Student: The target is L-dopachrome isomerase from a flowering plant: MPTLNLFTNLPVDTVVASDILRDATKAVAKIIGKPESYVMILLNGGVPIAFAGTEEPAAYGELISIGGLGPSVNGKLSSTIAEILQTKLYIDSSRFYIKFYDVQRSFFGFNGSTF

The starting nanobody, numbered sequentially along its chain, is: QVQLQESGGGLVQAGGSLRLSCAASGTTFRIVGSGWYRQAPGKERELVAGITSRGKAFYADSVKGRFTISRDNAKNTVYLQMNSLKPEDTAVYYCAVIVLELGEGGEYEYYWGQGTQVTVSS

Computed backbone of the complex, before any changes:
């Protein structure tokens, strides 16, 4: 159920995308402490982004989880995801925002039901 | 279109040094991110070093302190200085860049070099 949705104005080819998806899956599962089988990563390349008045390389992320979030975990998620984007897409961490959403089980659908 | 030309590879003894160069050429463009990757036989391609869109250098843990990446914007060239080379550094080294192709509707594009062999003998 941890869901990370990433957007960037950079193009992301198939090989780079696979690397990001794999690395992000492992990192999210490990840091939140949930099975990889419940982690979903979405990666959206080529999205127009302006940040601080420029269209230089940038990214935005949203991470949704049923619990497992907090100041310490969120800090580690933020820094680890920023590092993945830096190493794979050369995006500077100063041009990346991520927002965290803690949600209740009944507000998260899966397998034709809620959690 | 942008083309990349790597140079500077070769055979070197352990403890030695090499400097790789990656020259970008083509119609009007600006480099907005760059890096060096390597692939040894039977292994996946891995990051060695990169320069972010804001000019920050970053390195794989295995090469920190031994390798230095730099960029000459006037020459559109990215360099990798490799010192204290080890046999495990033996690989084909690839330059990669993200460019902004300048023109109406400017676009970001990825380009990869063809690779240069680095062989470190023990």
């Amino acid at each position: 159920m941890p869901t990370l949705n990433l957007f960037t104005n950079l193009p992301v080819d198939t090989v780079v995308a696979s690397d990001i998806l794999r690395d992000a899956t492992k990192a999210v599962a490990k840091i939140i402490g949930k099975p990889e089988s419940y982690v979903m990563i979405l990666l959206n390349g080529g999205v127009p982004i302006a940040f601080a008045g420029t269209e230089e390389p940038a990214a935005y992320g949203e991470l949704i989880s049923i619990g497992g979030l907090g100041p310490s975990v969120n800090g580690k998620l933020s820094s680890t995801i920023a590092e993945i984007l830096q190493t794979k897409l050369y995006i500077d961490s100063s041009r990346f925002y991520i927002k965290f959403y803690d949600v209740q089980r009944s507000f998260f659908g899966f397998n034709g039901s809620t959690f | 279109q942008v083309q990349l030309q790597e140079s500077g590879g070769g055979l070197v003894q352990a403890g030695g040094s090499l400097r790789l160069s990656c020259a970008a050429s083509g119609t009007t463009f600006r480099i907005v991110g760059s890096g060096w990757y390597r692939q040894a036989p039977g292994k996946e391609r891995e990051l060695v070093a990169g320069i972010t869109s804001r000019g920050k250098a970053f390195y794989a843990d295995s090469v920190k302190g031994r390798f230095t990446i730099s960029r000459d914007n006037a020459k559109n060239t990215v360099y990798l200085q490799m010192n204290s080379l080890k046999p495990e550094d033996t690989a084909v080294y690839y330059c990669a860049v993200i460019v902004l192709e300048l023109g109406e509707g400017g676009e970001y594009e990825y380009y990869w070099g063809q690779g240069t062999q680095v062989t470190v003998s023990s």

Tutor: All structures and outcomes here are computed, not measured, so real binding may differ.

Student: What does A96R do in the first trial?

Tutor: It is predicted to stabilize the complex, and the variant becomes the parent sequence. The binder's Ala96, in the CDR3 loop, only grazes target Tyr90. Arginine rests against that residue and hydrogen bonds to it and to the backbone of target Lys88. Its reach and polar tip probably outweigh a contact lost between binder Ile98 and target Leu89.

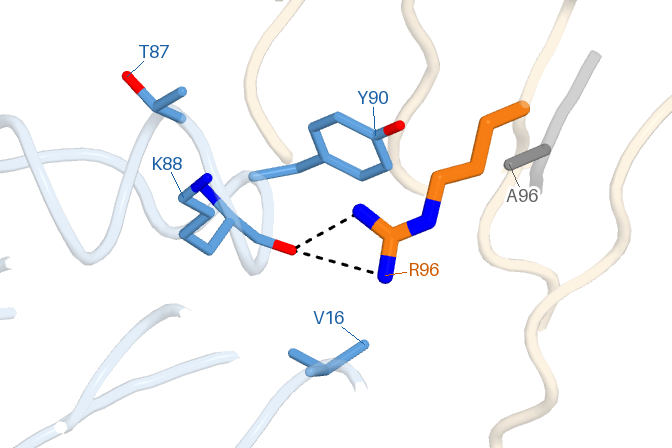
A96R is shown near target Lys88 and Tyr90, with the old side chain gray, the new one orange and target residues blue. Throughout, dashed lines are the polar contacts of just the one model drawn; only those that persist from model to model count as bonds in the text.

Student: How does S53L fare, in CDR2?

Tutor: It is inferior by the score, so serine stays. Binder Ser53 lies against target Pro57 and makes a backbone hydrogen bond with target Tyr90, whereas leucine meets target Glu56 instead. Binder Tyr37 and Arg96 also lose contacts with Tyr90. New salt bridges form elsewhere, but the larger side chain may fit this spot poorly.

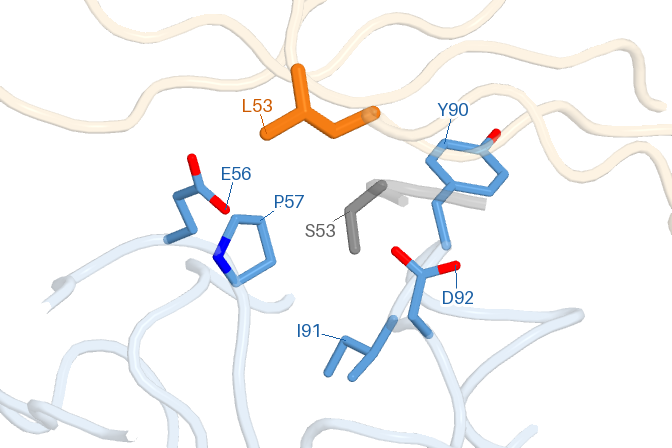
S53L is shown with target Glu56, Pro57 and Tyr90.

Student: And Y110R, in CDR3?

Tutor: That swap is predicted to destabilize the complex greatly and is dropped. Binder Tyr110 sits against target Pro11. Arginine trades this for a hydrogen bond to the Pro11 backbone and a salt bridge with target Asp13, while binder Tyr37 and Arg96 lose contacts with target Tyr90. A flat ring seems to suit this site better than a flexible, charged chain.

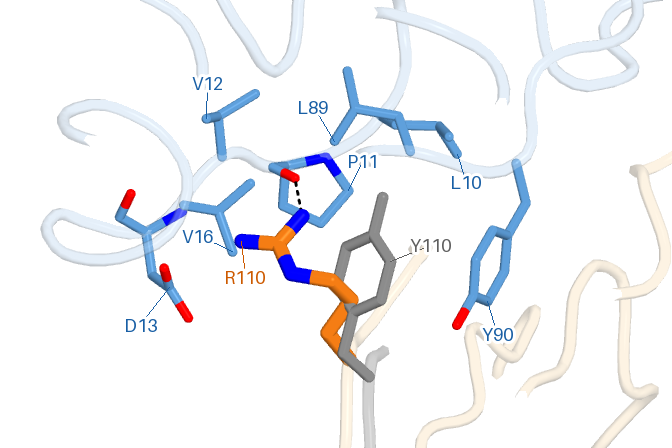
Y110R is shown with target Pro11, Asp13 and Tyr90.

Student: What about S34A, in CDR1?

Tutor: By the score it is superior, and it joins the parent sequence. Serine and alanine both only brush target Tyr90, so the local contacts don't explain the gain. Elsewhere, binder Thr52 shifts from target Gln86 toward Tyr90, and binder Arg54 and Lys56 gain hydrogen bonds to target Ser94 and Gln86. Backbone-directed bonds from binder Tyr37 and Ser53 disappear. Removing the hydroxyl may let the interface settle differently.

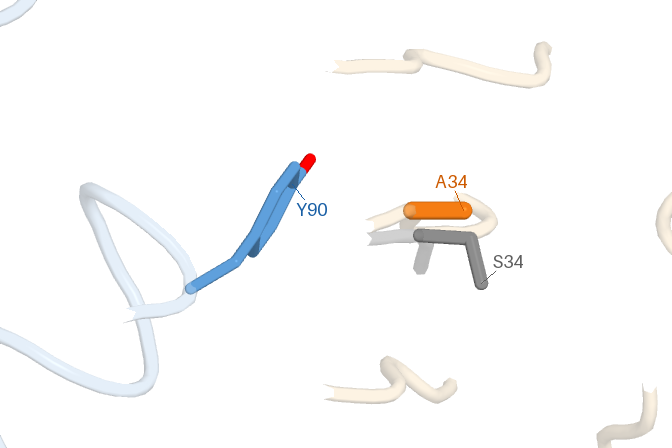
S34A is shown beside target Tyr90.

Student: What happens with T52N, in CDR2?

Tutor: The prediction is a destabilized complex, so threonine is kept. Binder Thr52 touches target Tyr90 and Asp92 and hydrogen bonds to the latter. Asparagine retains only the Tyr90 contact, and its binder neighbors Ser53 and Arg54 lose touch with target Pro57 and Arg95. Both side chains are polar, but threonine's short, branched shape probably places its hydroxyl well for Asp92.

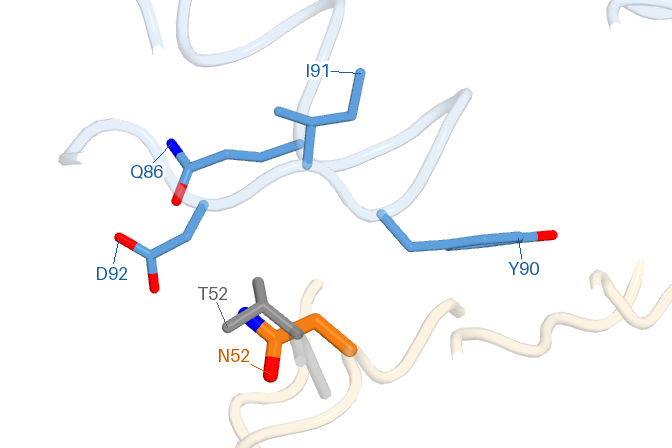
T52N is shown with target Gln86, Tyr90 and Asp92.

Student: How does the CDR3 pair I98V/Y110F compare?

Tutor: It is superior by the score, and both swaps are carried forward. Binder Ile98 presses against target Leu10 and Tyr90, which the shorter valine hardly reaches. At binder position 110, phenylalanine gives up tyrosine's hydrogen bond to the backbone of target Leu89, keeps the contacts with target Pro11, Leu89 and Tyr90, and adds Leu10. A nonpolar ring plausibly suits that greasy patch, and valine may make room for it, but neither swap can be credited alone.

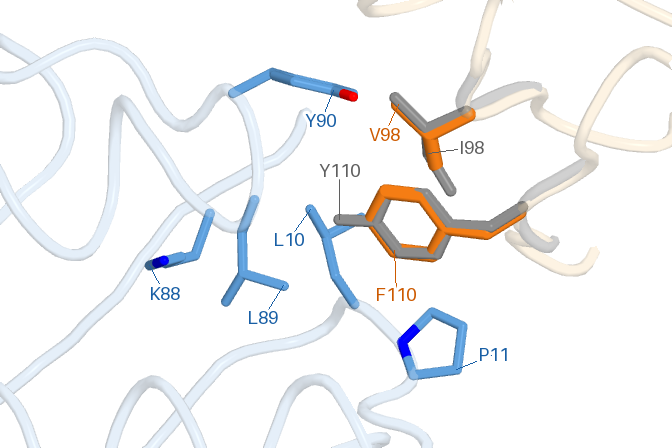
I98V/Y110F is shown with target Leu10, Pro11, Leu89 and Tyr90.

Student: What does R96A do in this setting?

Tutor: It is predicted to destabilize the complex severely, so Arg96 remains. Alanine cannot make the hydrogen bonds to target Tyr90 and the Lys88 backbone, and it scarcely meets the Tyr90 ring. Binder Val98 gains contacts with target Leu10 and Tyr90, evidently without compensating. This single swap points to Arg96 as an anchor.

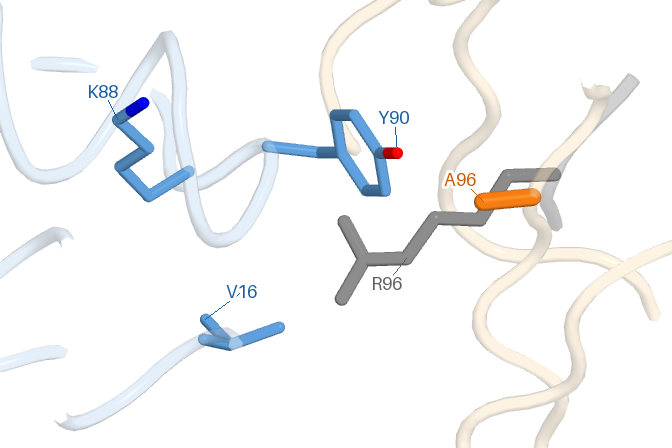
R96A is shown with target Val16, Lys88 and Tyr90.

Student: And R54L, in CDR2?

Tutor: The score is about level, and the parent sequence stands. Binder Arg54 lies along target Asp92 and Arg95 and hydrogen bonds to target Ser94, but it also brings two positive charges close together. Leucine keeps the packing while removing both the bond and the likely repulsion, effects that may cancel.

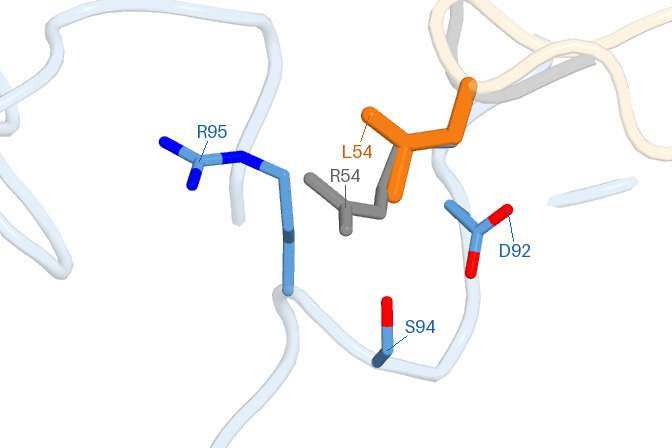
R54L is shown with target Asp92, Ser94 and Arg95.

Student: What comes of G35Y/R96E?

Tutor: It is far inferior by the score and is discarded. The variant cannot be placed reliably on the target, so its contacts are unknown. In the parent sequence, Gly35 of CDR1 sits just at the edge of target Tyr90, where a ring might cause crowding. Glutamate also cannot donate the hydrogen bonds that binder Arg96 does. Either swap could be responsible.

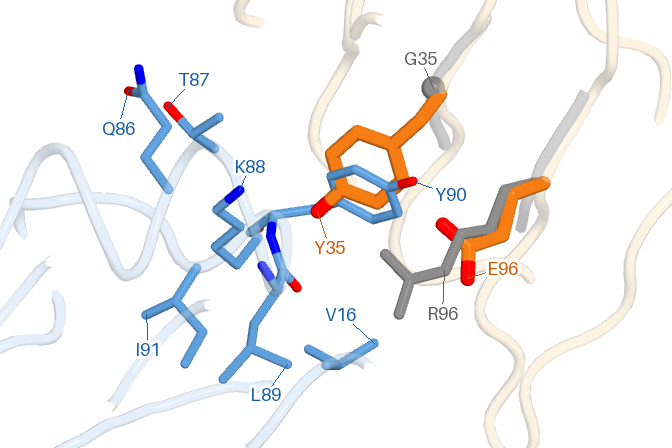
G35Y/R96E is laid onto the parent sequence's pose, near target Lys88, Leu89 and Tyr90.

Student: And R96A/F110E?

Tutor: A large destabilization is predicted, and neither swap is kept. Besides losing the Arg96 hydrogen bonds, the binder gives up the ring that covers target Leu10, Pro11, Leu89 and Tyr90. Glutamate instead puts a negative charge near target Asp13. That looks unfavorable, though R96A is very costly by itself, so the share due to F110E is unclear.

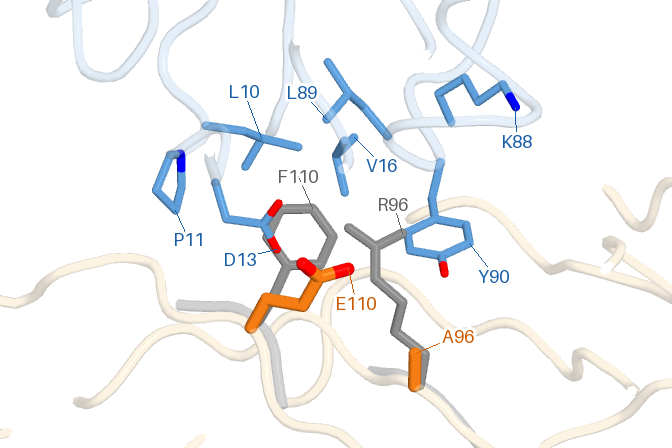
R96A/F110E is shown with target Pro11, Asp13, Lys88 and Tyr90.

Student: Where does R54H/Y108Q land?

Tutor: It is greatly inferior by the score and is set aside. Like leucine, histidine at binder position 54 keeps touching target Asp92 and Arg95 without the Ser94 bond. In CDR3, Tyr108 spans target Asn9, Leu10, Pro11, Glu56 and Pro57 and hydrogen bonds to the Glu55 backbone. Glutamine preserves that bond but loses Asn9, Pro11 and Glu56. The missing ring is the likelier cause, though it isn't tested alone.

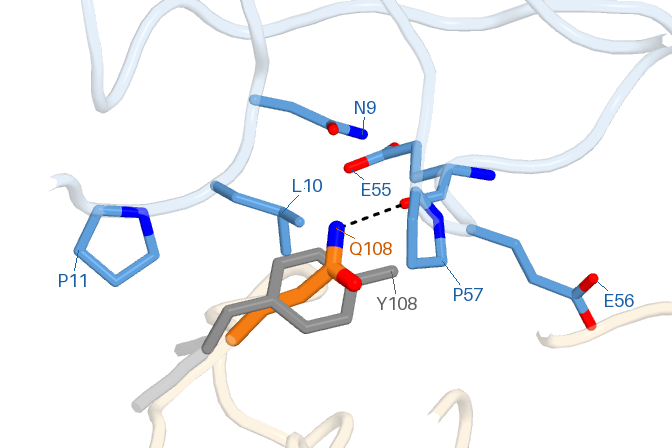
Y108Q is shown with target Asn9, Pro11, Glu55 and Pro57.

Student: What is the result for Y108K/F110G?

Tutor: The pair is predicted to destabilize the complex strongly, so both rings stay. The lysine still reaches target Asn9, Leu10, Pro11 and the Glu55 backbone, but not Glu56 or Pro57. The glycine leaves the nonpolar patch almost bare. Binder Arg96 also loses both hydrogen bonds, suggesting that these CDR3 contacts support one another.

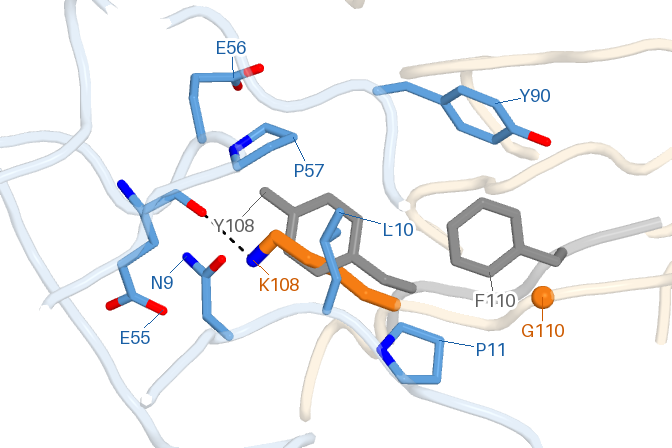
Y108K/F110G is shown with target Leu10, Pro11, Pro57 and Tyr90.

Student: How about R54Q?

Tutor: Predicted stability is essentially unchanged, and the parent sequence keeps arginine. Glutamine stays against target Asp92 and Arg95, with neither the Ser94 bond nor the like-charge pairing, and binder Tyr108 slips off target Glu56. Since charged, nonpolar and neutral polar side chains fare alike, binder position 54 appears tolerant.

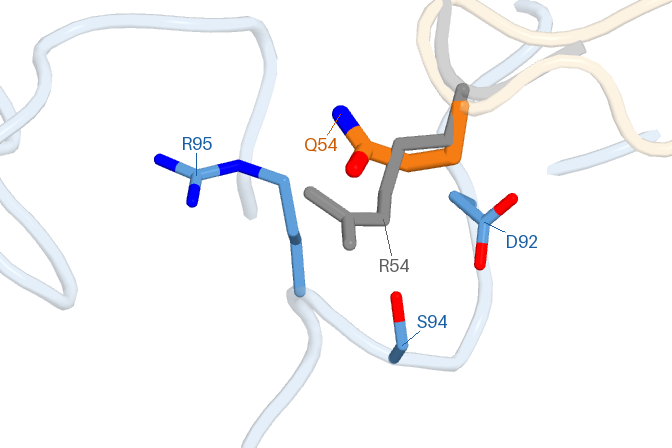
R54Q is shown with target Asp92, Ser94 and Arg95.

Student: What about S53L/F58Y, both in CDR2?

Tutor: By the score it is much inferior, and it is not adopted. The leucine again meets target Glu56 instead of Pro57. Binder Phe58 covers target Gln86, Thr87 and Tyr90; tyrosine adds target Glu83 and a hydrogen bond to Gln86 but leaves Tyr90. Binder Arg96 also stops resting against Tyr90, and binder Arg30 loses its salt bridge with Glu56. Uncovering Tyr90 may matter, but S53L is already unfavorable alone.

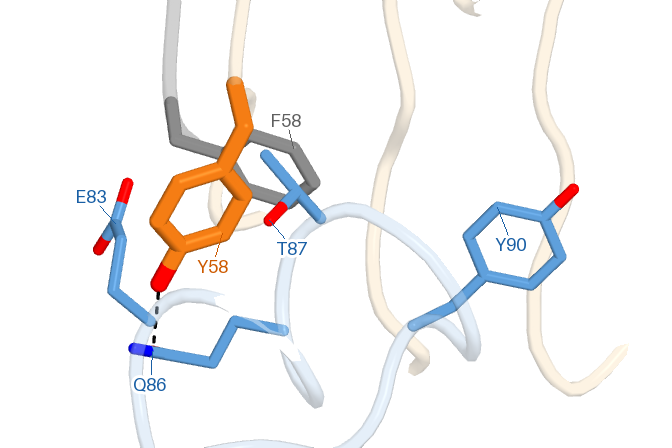
F58Y is shown with target Glu83, Gln86, Thr87 and Tyr90.

Student: And F58A/Y108R?

Tutor: This is predicted to destabilize the complex heavily, and the parent sequence holds. Alanine at binder position 58 touches only target Thr87, abandoning Gln86 and Tyr90. Arginine at 108 retains the bond to the target's Glu55 backbone but none of tyrosine's packing. Losing two broad ring surfaces probably explains the result, in unknown proportions.

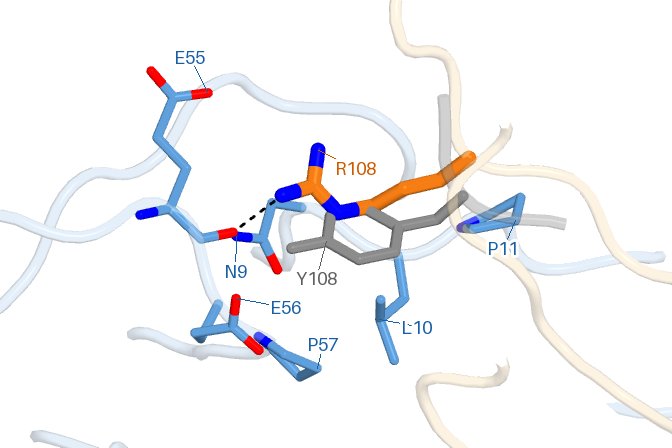
Y108R is shown with target Leu10, Pro11, Glu55 and Pro57.

Student: What does R96G give?

Tutor: It gives a design far inferior by the score, which is rejected. Glycine has no side chain to bond with target Tyr90 or the Lys88 backbone. Binder Gly35 and Val98 pick up contacts with Tyr90, and binder Arg54 forms a salt bridge with target Asp92, but these apparently cannot replace Arg96.

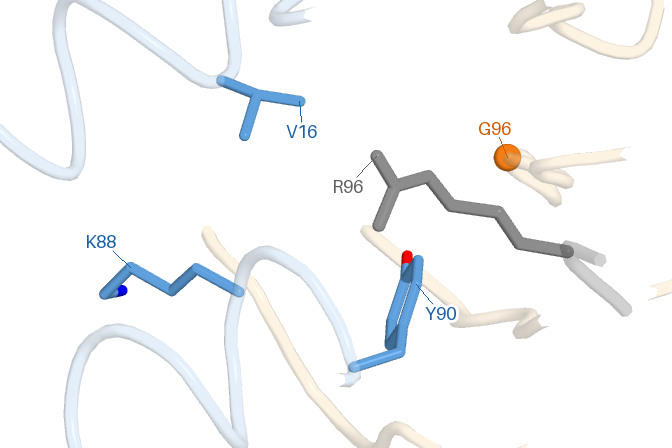
R96G is shown with target Val16, Lys88 and Tyr90.

Student: How does R96A/G106R do?

Tutor: The complex is predicted to be greatly destabilized, so both swaps are left behind. Binder Gly106, in CDR3, has no consistent target contact, while arginine there forms salt bridges with target Glu55 and Glu56. The charges match, but the Arg96 bonds are gone and binder Phe110 loses target Leu10. The new bridges do not rescue R96A, and their value alone is unknown.

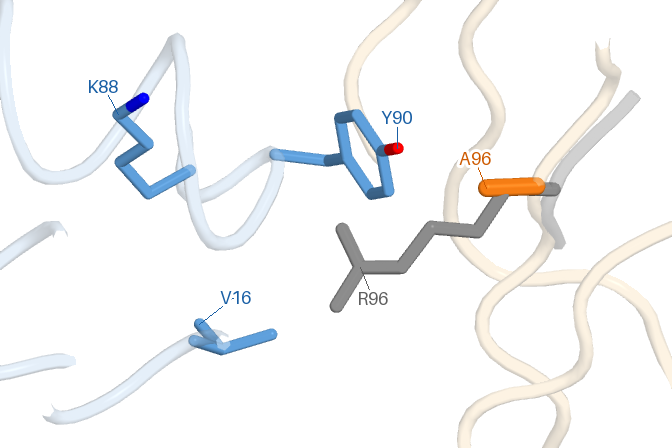
R96A is shown beside target Val16, Lys88 and Tyr90.

Student: And R96G/E109M?

Tutor: It is inferior by the score, by a wide margin, and is not retained. At binder position 109 in CDR3, glutamate and methionine both merely skim target Pro11. Gly96 again lacks the bonds to target Lys88 and Tyr90, and several CDR2 contacts fall away. R96G could account for the outcome by itself.

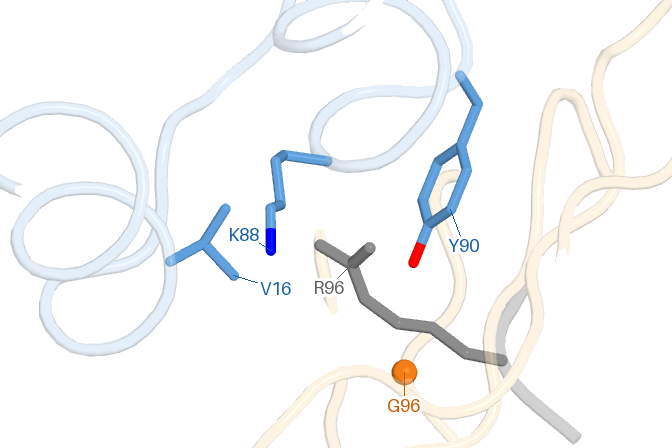
R96G is shown beside target Lys88 and Tyr90.

Student: What happens with V32I/G35R, in CDR1?

Tutor: A severe destabilization is predicted, and the pair is dropped. No dependable binding arrangement emerges, so contacts cannot explain it. In the parent sequence, Val32 touches target Pro57 and Gly35 lies near target Tyr90. Isoleucine is a modest enlargement and arginine a drastic one, making crowding at position 35 a plausible but unproven cause.

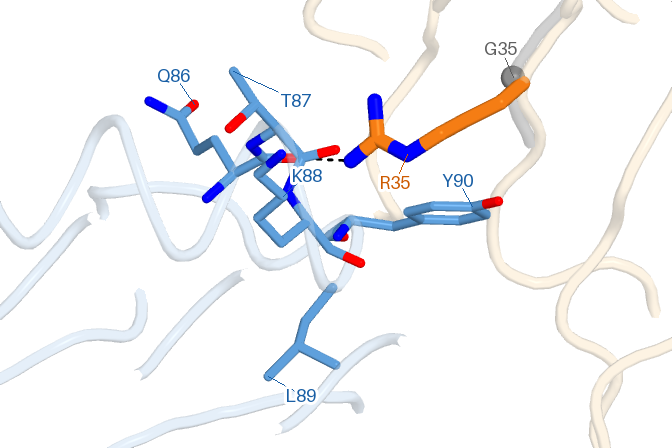
G35R is shown with target Thr87, Lys88, Leu89 and Tyr90.

Student: Which design comes out best overall?

Tutor: The one carrying S34A/A96R/I98V/Y110F, which is far superior to the start by the score and has a confidently predicted interface: QVQLQESGGGLVQAGGSLRLSCAASGTTFRIVGAGWYRQAPGKERELVAGITSRGKAFYADSVKGRFTISRDNAKNTVYLQMNSLKPEDTAVYYCRVVVLELGEGGEYEFYWGQGTQVTVSS

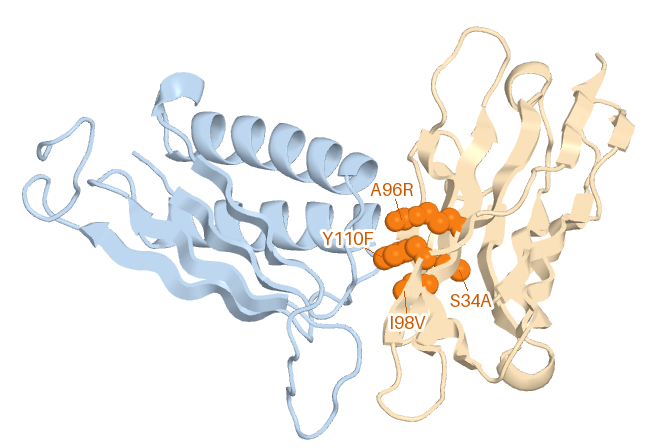
The final complex is shown with the target pale blue, the binder pale orange and the side chains that differ from the start as orange spheres.

Student: So what does this target want from a binder?

Tutor: The predictions favor a binder that surrounds target Tyr90. The clearest need is arginine at binder position 96, reaching Tyr90 and the Lys88 backbone. They also favor an aromatic ring at 110 over target Leu10, Pro11 and Leu89, with phenylalanine there alongside valine at 98. Tyr108, bridging the target's Pro11 and Pro57 loops, and Phe58, over target Gln86, Thr87 and Tyr90, look valuable too, though both are changed only in pairs.

Small side chains are favored nearby on the binder: alanine at 34, threonine at 52 for target Asp92, serine at 53 and probably glycine at 35. Position 54 allows some variety. The changes to avoid are shortening Arg96, adding bulk at 53 or probably 35, and trading rings for charged side chains, since extra salt bridges do not make up for lost packing in these predictions.